The target is an AraC family transcriptional regulator from Sphingomonadaceae: MLETARSALGDGAGRPRGPWLLLLSEVLLLAGKQVEFIHHAERPWSSATFSGSRHTIALAFEGVDAIVEGEALIAALPDHEFTVPGRIVADAAIAAVDHAAGPPARMTVEVELLLLDDC

The starting binder is a nanobody (VHH), numbered sequentially rather than by an antibody scheme: EVQLVESGGGVVQPGGSLRLSCAASGFISDRDIMYWYRQAAGIERELIAAITSNGTAVYVDSVKGRFTISRDNSENTMYLQMNSLRAEDTGLYYCARKDDSGRYGRSGRNRGLSWGQGTLVTVSS

Computed backbone of the complex, before any changes:
């Protein structure tokens, strides 16, 4: 394994443009066509053994049909197999769900992903 | 196995336009995601746009508003319309694909992407 190349990639592990877009694209596939992407945040993460980043993706589902799709995302996310070259998605969870009465009804979902550097 | 072949690269002046194509040989599932990456000299290959099988598109800020990703599932082809090209858009453009045929998985382990061989875009006077 080329540690020098991995170290260079590791220095870029928190770069928001590449890895987060891969994560977002897969979440949007699960969320369907009616989702609104609100924002993404990334924070460094480490433990005694691993390093990486924590990603929060905020989504909104407005109207009954969109909310049904959001419920499908919630059900599917924990078992979804992400593809992020050179990294591991170690955890994928729904961190928050908030409902607002209408009209129209609105559901806001916060997805949290733990992305480990592949070292 | 799906193979990906990019085309449409060339030399163009700043402010010009190009349309890249990525033809997939074989079947593209209705659950896949396709990507455009680019690689400038001395820089890591970077993801610039993604499109899901249901047509949802996302872009990095540097190309948003200038580039449009699209796909034609009946022709197994993805496109990248590049407008208002700049010198910094020069590079080798790759398409890539994840086929998630609906199998939800195991520990979330990365299985990798399929890649094309690239098409060169040069933006220069």

The site centers on a target helix that exposes Leu21, Leu22, Leu28 and Leu29 around the polar Ser25 and Glu26. It is flanked by loops, one carrying Lys33 and another Glu81 and Thr83. All structures here, and the direction of every change in binding, come from computation and have not been checked by experiment.

On the nanobody, Ile33 of CDR1 lies against target Ser25, Glu26 and Leu29, with Tyr35 beside it. Framework Leu47 covers target Leu21 and Leu22, and CDR2 runs along the helix toward Lys33. From CDR3, Lys98 and Arg111 form salt bridges with target Glu26 and Glu81 respectively. Each design is compared with the reference, meaning the best design so far, which is initially the starting sequence.

With Y35F in CDR1, predicted binding is reduced. Tyr35 rests against target Leu22 and hydrogen bonds to Ser25, and phenylalanine keeps the ring but lacks the hydroxyl. Losing that bond is a plausible cause, although the variant cannot be placed on the target reliably enough to tell.

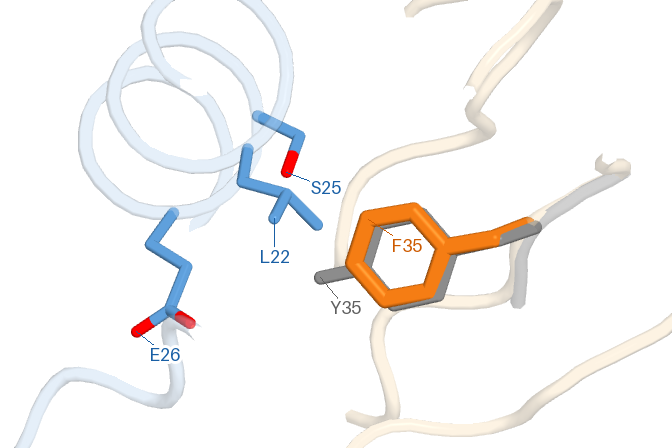
Y35F overlaid on the earlier pose near target Leu22, Ser25 and Glu26, with the old side chain gray, the new one orange and target residues blue. Each close-up shows one of several predicted models, with close polar atoms joined by dashes; the text follows the consensus of the predictions, so the two can differ.

The CDR3 swap L113Y is predicted to be beneficial. Tyrosine contacts target Thr83 and Pro85, just as leucine does, but the nanobody settles a little differently. Its Thr52 gains target Leu28, and its Asn54 reaches Gly32 and hydrogen bonds to the Leu29 backbone, while its Lys98 loses a hydrogen bond to the Glu81 backbone. The benefit may therefore come partly from how CDR2 is seated, well away from the swap. This design becomes the reference.

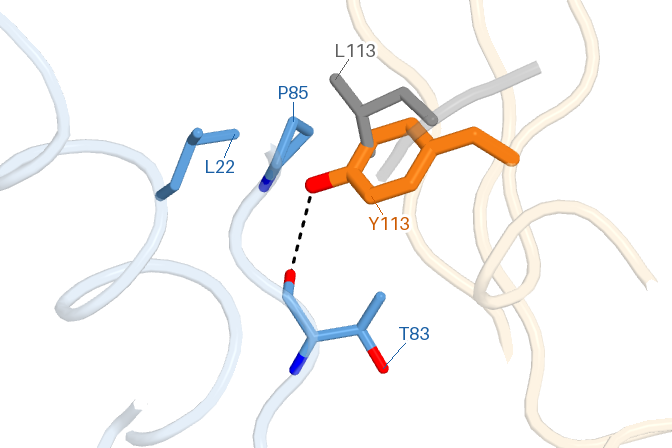
L113Y with target Leu22, Thr83 and Pro85.

T56K, in CDR2, is computed to be favorable. Threonine contacts only target Leu28. In a shifted pose, lysine keeps that contact, extends to Lys33 and Val35, and hydrogen bonds to the backbone of both. Lysine seems to suit this spot because its long hydrocarbon stem can lie along nonpolar groups while its amine can donate to backbone carbonyls. The reference now carries L113Y and T56K.

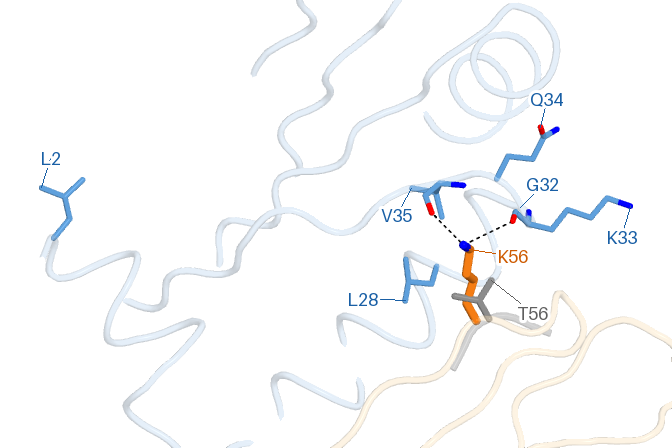
T56K among target Leu28, Gly32, Lys33, Gln34 and Val35.

Predicted binding is greatly reduced by Y35H. Histidine is aromatic and can hydrogen bond, but it is shorter and more polar than tyrosine, so in this background it may struggle to serve both target Leu22 and Ser25. No dependable pose emerges to test that idea.

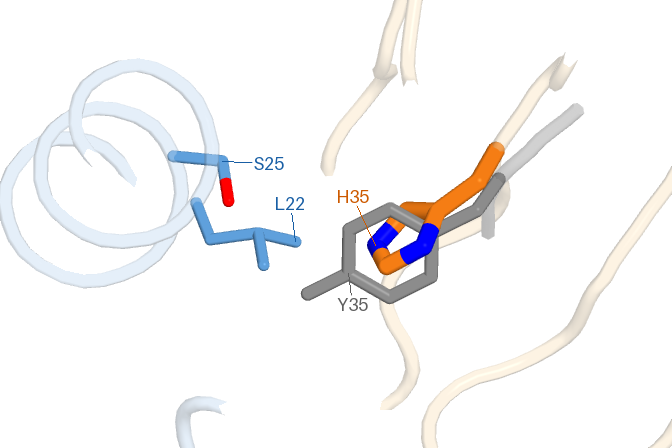
Y35H beside target Leu22 and Ser25.

K98P in CDR3 is predicted to be strongly deleterious. Lys98 contacts target Thr83 and makes the salt bridge to Glu26, whereas the proline variant has no trustworthy placement. Proline removes the positive charge and restricts the backbone at the base of the loop, and either effect could be responsible.

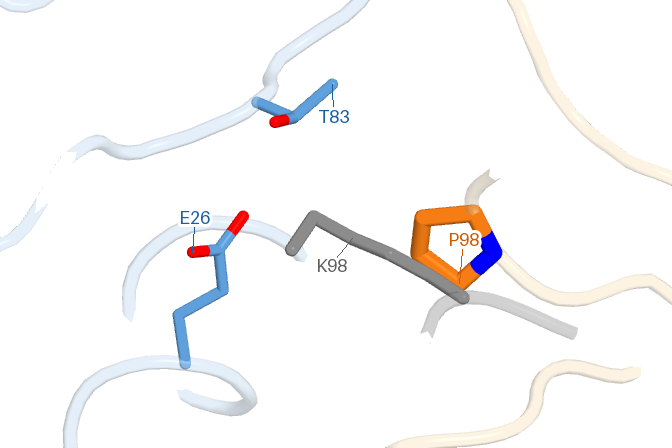
K98P superimposed on the earlier pose, with target Glu26 and Thr83.

Making R106Y and R109W together in CDR3 leaves predicted binding essentially unchanged. Position 106 has no consistent contact as either residue. Arg109 has a salt bridge to target Asp118, while tryptophan only grazes Thr83 in a shifted pose. That bridge appears to be dispensable or compensated, and the added aromatic rings find little to bury. Neither swap is kept.

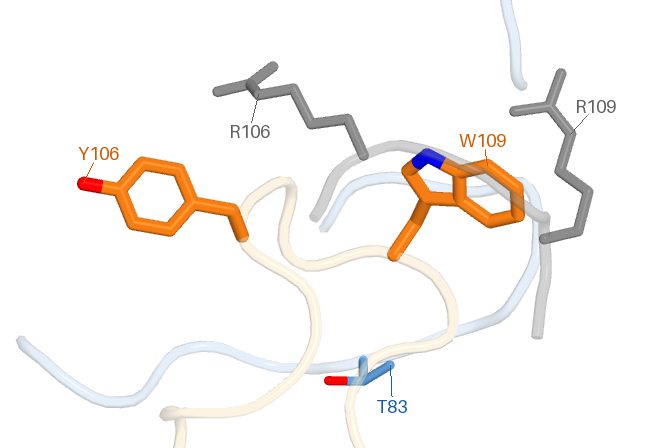
R106Y and R109W with target Thr83, the old binder overlaid on the new pose.

The CDR2 swap T52W is computed to be highly unfavorable. Thr52 fits against target Leu28 and Leu29, and with tryptophan the complex cannot be modelled with confidence. A leucine patch might seem to invite a large hydrophobic group, but there is probably no room for an indole where threonine already meets the helix.

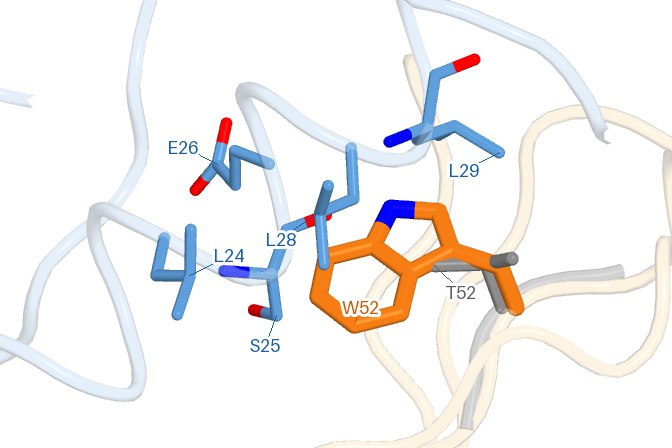
T52W laid onto the earlier pose, near target Leu24, Ser25, Glu26, Leu28 and Leu29.

Next door, S53M sharply reduces predicted binding. Ser53 only brushes target Leu29, and methionine finds no lasting partner. Meanwhile binder Asn54 loses its hydrogen bond to the Leu29 backbone, and binder Asp100 loses contact with the same leucine. The small serine may support a loop shape that lets other residues engage.

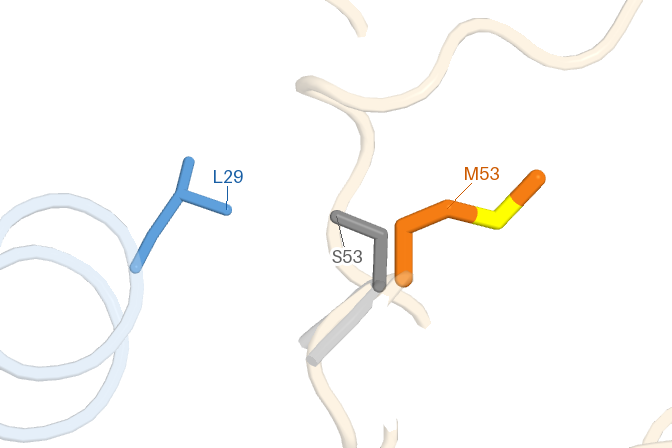
S53M and target Leu29.

Y35F, now made alongside L113Y and T56K, is predicted to be strongly deleterious. This time there is a pose to inspect: the ring still meets target Leu22, but the Ser25 hydrogen bond is gone, as is the contact between binder Asp100 and target Leu29. Since the side chains differ only by a hydroxyl, this suggests that Ser25 needs a polar partner when a ring covers it.

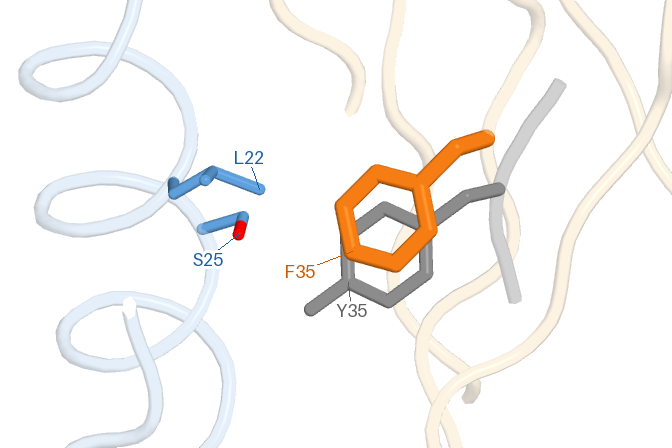
Y35F next to target Leu22 and Ser25.

R31M in CDR1 is predicted to be neutral. Arginine skims target Leu29 and Leu30, and methionine makes fuller contact with Leu29 as the pose adjusts. The nonpolar pairing is chemically reasonable but brings no net gain, so the reference keeps Arg31.

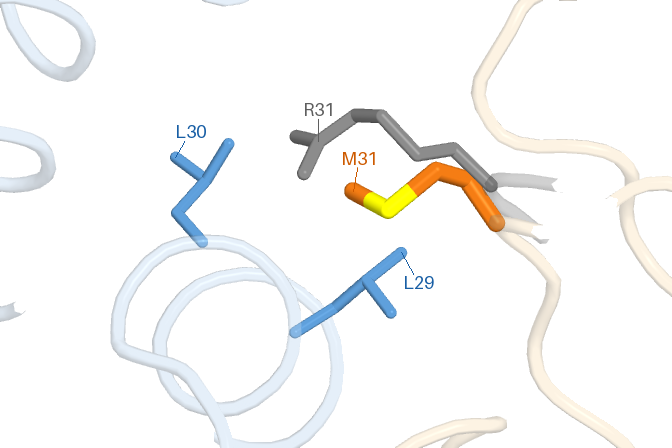
R31M with target Leu29 and Leu30.

When N54G in CDR2 is combined with K98R in CDR3, predicted binding is improved. Glycine gives up asparagine's hydrogen bond to the target Leu29 backbone and keeps only faint contact with Gly32 and Lys33. Arg98 preserves the salt bridge to target Glu26 and hydrogen bonds to Thr83, which lysine simply rests against. Binder Tyr113 also loses target Pro85.

Arginine's broad guanidinium group may serve Glu26 and Thr83 at once, and glycine may relax the CDR2 turn. Neither swap is tested alone, so the credit cannot be assigned. Both join the reference.

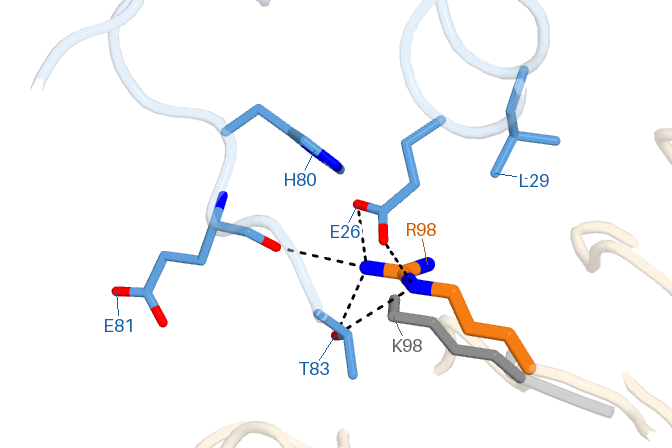
K98R among target Glu26, Leu29, His80, Glu81 and Thr83.

On this reference, Y35H leaves predicted binding about unchanged. Histidine retains the hydrogen bond to target Ser25 but lets go of Leu22, and the nanobody shifts. Its Val58 gains target Leu28 and Phe37, and its Val60 gains Leu21, while its Ile33, Thr52 and Lys56 lose target Glu26, Leu29 and Leu28 respectively. These changes may roughly cancel. Tyr35 stays, but the contrast with the earlier Y35H design shows how much a swap can depend on its background.

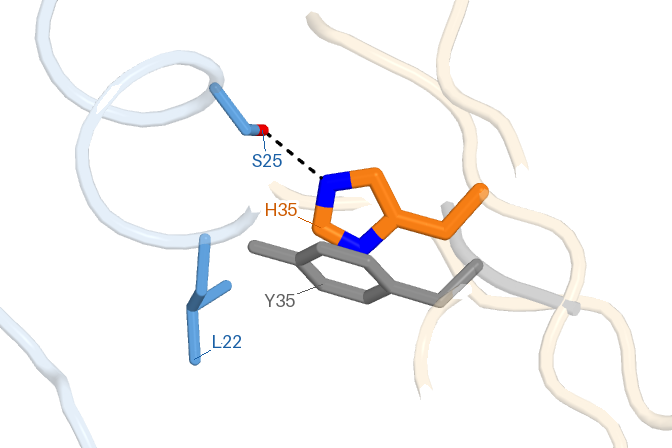
Y35H with target Leu22 and Ser25.

R31K is computed to be highly unfavorable. Arginine's light contact with target Leu29 and Leu30 becomes light contact with Leu29 alone, the pose moves, and binder Arg98 loses its hydrogen bond to target Thr83. That indirect loss may contribute, but the contacts do not really explain so large an effect. Charge is no explanation either, since lysine keeps it and the uncharged methionine is tolerated in an earlier background.

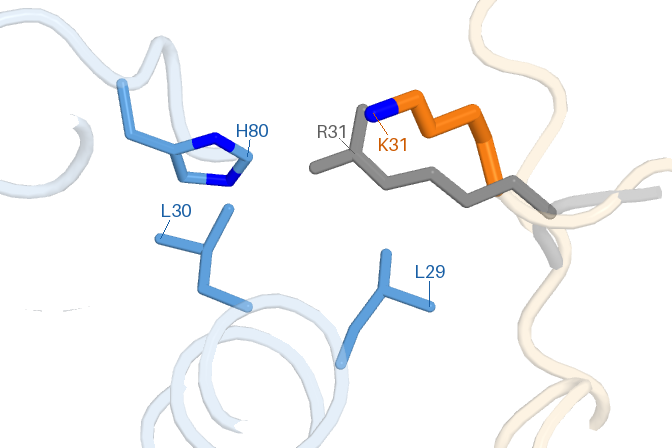
R31K near target Leu29, Leu30 and His80.

With Y35A, predicted binding is reduced. Alanine reaches neither target Leu22 nor Ser25. As the pose shifts, binder Val60 picks up target Leu21 and binder Lys56 loses target Gln34. The rearrangement apparently cannot make up for the missing ring and hydroxyl.

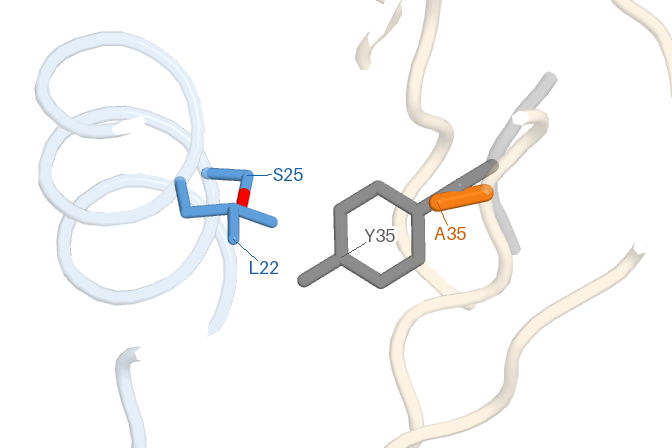
Y35A beside target Leu22 and Ser25.

Y35V is predicted to be strongly deleterious, and it yields no reliable pose. Valine is nonpolar, but it lacks tyrosine's reach toward target Leu22 and cannot hydrogen bond to Ser25 through its side chain. Why it fares worse than alanine is not clear from the contacts.

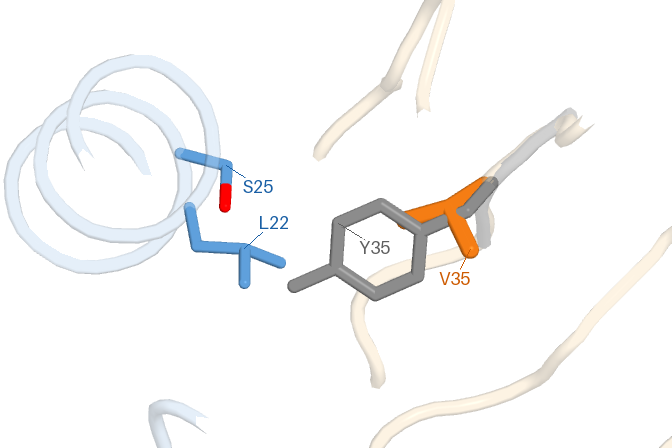
Y35V overlaid on the earlier pose, with target Leu22 and Ser25.

At the start of CDR2, A50W greatly reduces predicted binding. Ala50 sits just within reach of target Ser25. The tryptophan variant adopts a different pose altogether, with its ring against target Ile67 and His99 and a hydrogen bond to His99. The likely reading is that the bulky side chain does not fit in the original interface, so its new contacts reflect displacement.

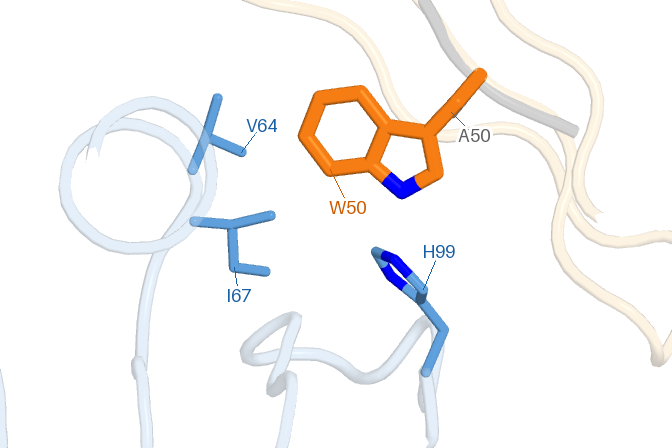
A50W with target Val64, Ile67 and His99, the old binder superimposed on the new pose.

The CDR3 swap R98Y is computed to be very unfavorable. Arg98 supplies the salt bridge to target Glu26 and the hydrogen bond to Thr83, and the tyrosine variant has no convincing placement. Tyrosine can donate a hydrogen bond but carries no positive charge. Together with the proline result, this points to a need for a cation opposite Glu26.

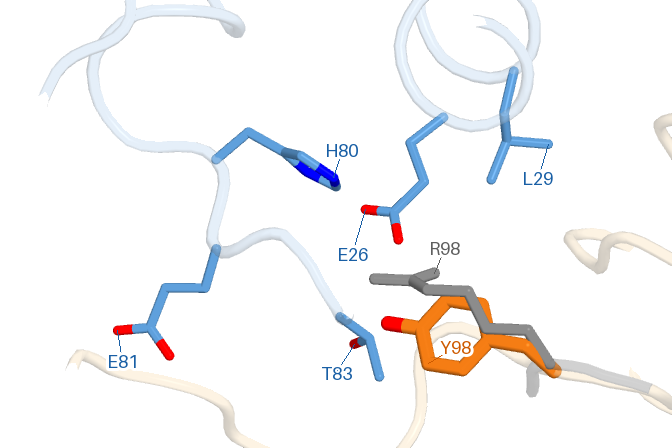
R98Y laid onto the earlier pose, among target Glu26, Leu29, His80, Glu81 and Thr83.

Pairing I33L in CDR1 with G54Y in CDR2 is predicted to be deleterious. Leucine meets target Ser25, Glu26 and Leu29, as isoleucine does. Tyrosine lies against target Leu29, Gly32 and Lys33, where glycine makes hardly any contact. The contacts alone do not explain the decline. Altered branching at 33 or lost backbone freedom at 54 could matter, and this design cannot separate them.

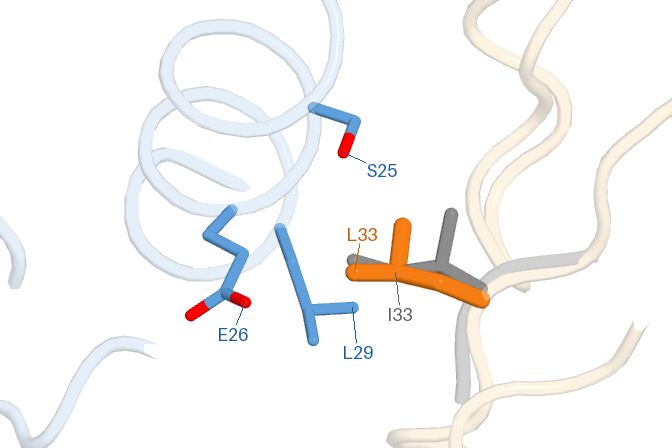
I33L against target Ser25, Glu26 and Leu29.

The best design overall carries N54G, T56K, K98R and L113Y. Its interface is modelled with confidence, and its predicted binding is greatly improved over the start: EVQLVESGGGVVQPGGSLRLSCAASGFISDRDIMYWYRQAAGIERELIAAITSGGKAVYVDSVKGRFTISRDNSENTMYLQMNSLRAEDTGLYYCARRDDSGRYGRSGRNRGYSWGQGTLVTVSS

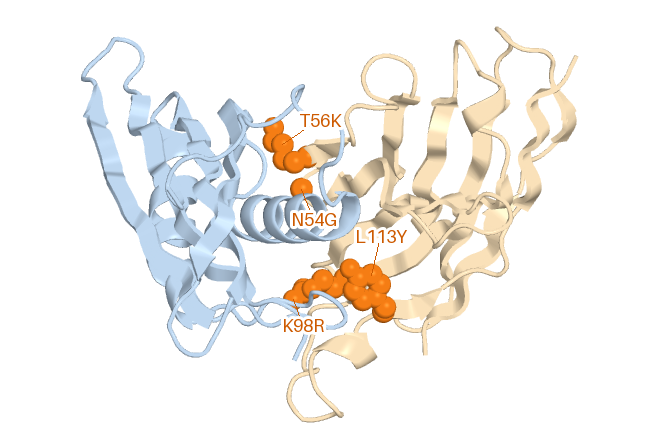
The whole final complex, with the target pale blue, the binder pale orange and the side chains that differ from the start as orange spheres.

For this target, the predictions favor a binder that covers the helix's leucines with modestly sized side chains while satisfying the polar residues between them. Binder Ile33, Leu47, Thr52 and Val58 provide the cover, and framework Glu46 adds a salt bridge to target Arg17. Position 35 does best with a ring that can hydrogen bond to target Ser25: tyrosine is the consistent choice, and histidine matches it in only one background. Position 98 calls for a long, positive side chain facing target Glu26, with arginine also bonding to Thr83 in the design that includes Gly54. At the flanks, the predictions favor lysine at 56 to reach the backbone of target Lys33 and Val35, and tyrosine at 113 against target Thr83.

They argue against bulky replacements at binder positions 50, 52 and 53, purely nonpolar residues at 35, and removing the charge at 98. Even conservative swaps such as R31K need checking, and extra contacts are a poor guide unless the rest of the interface stays well seated.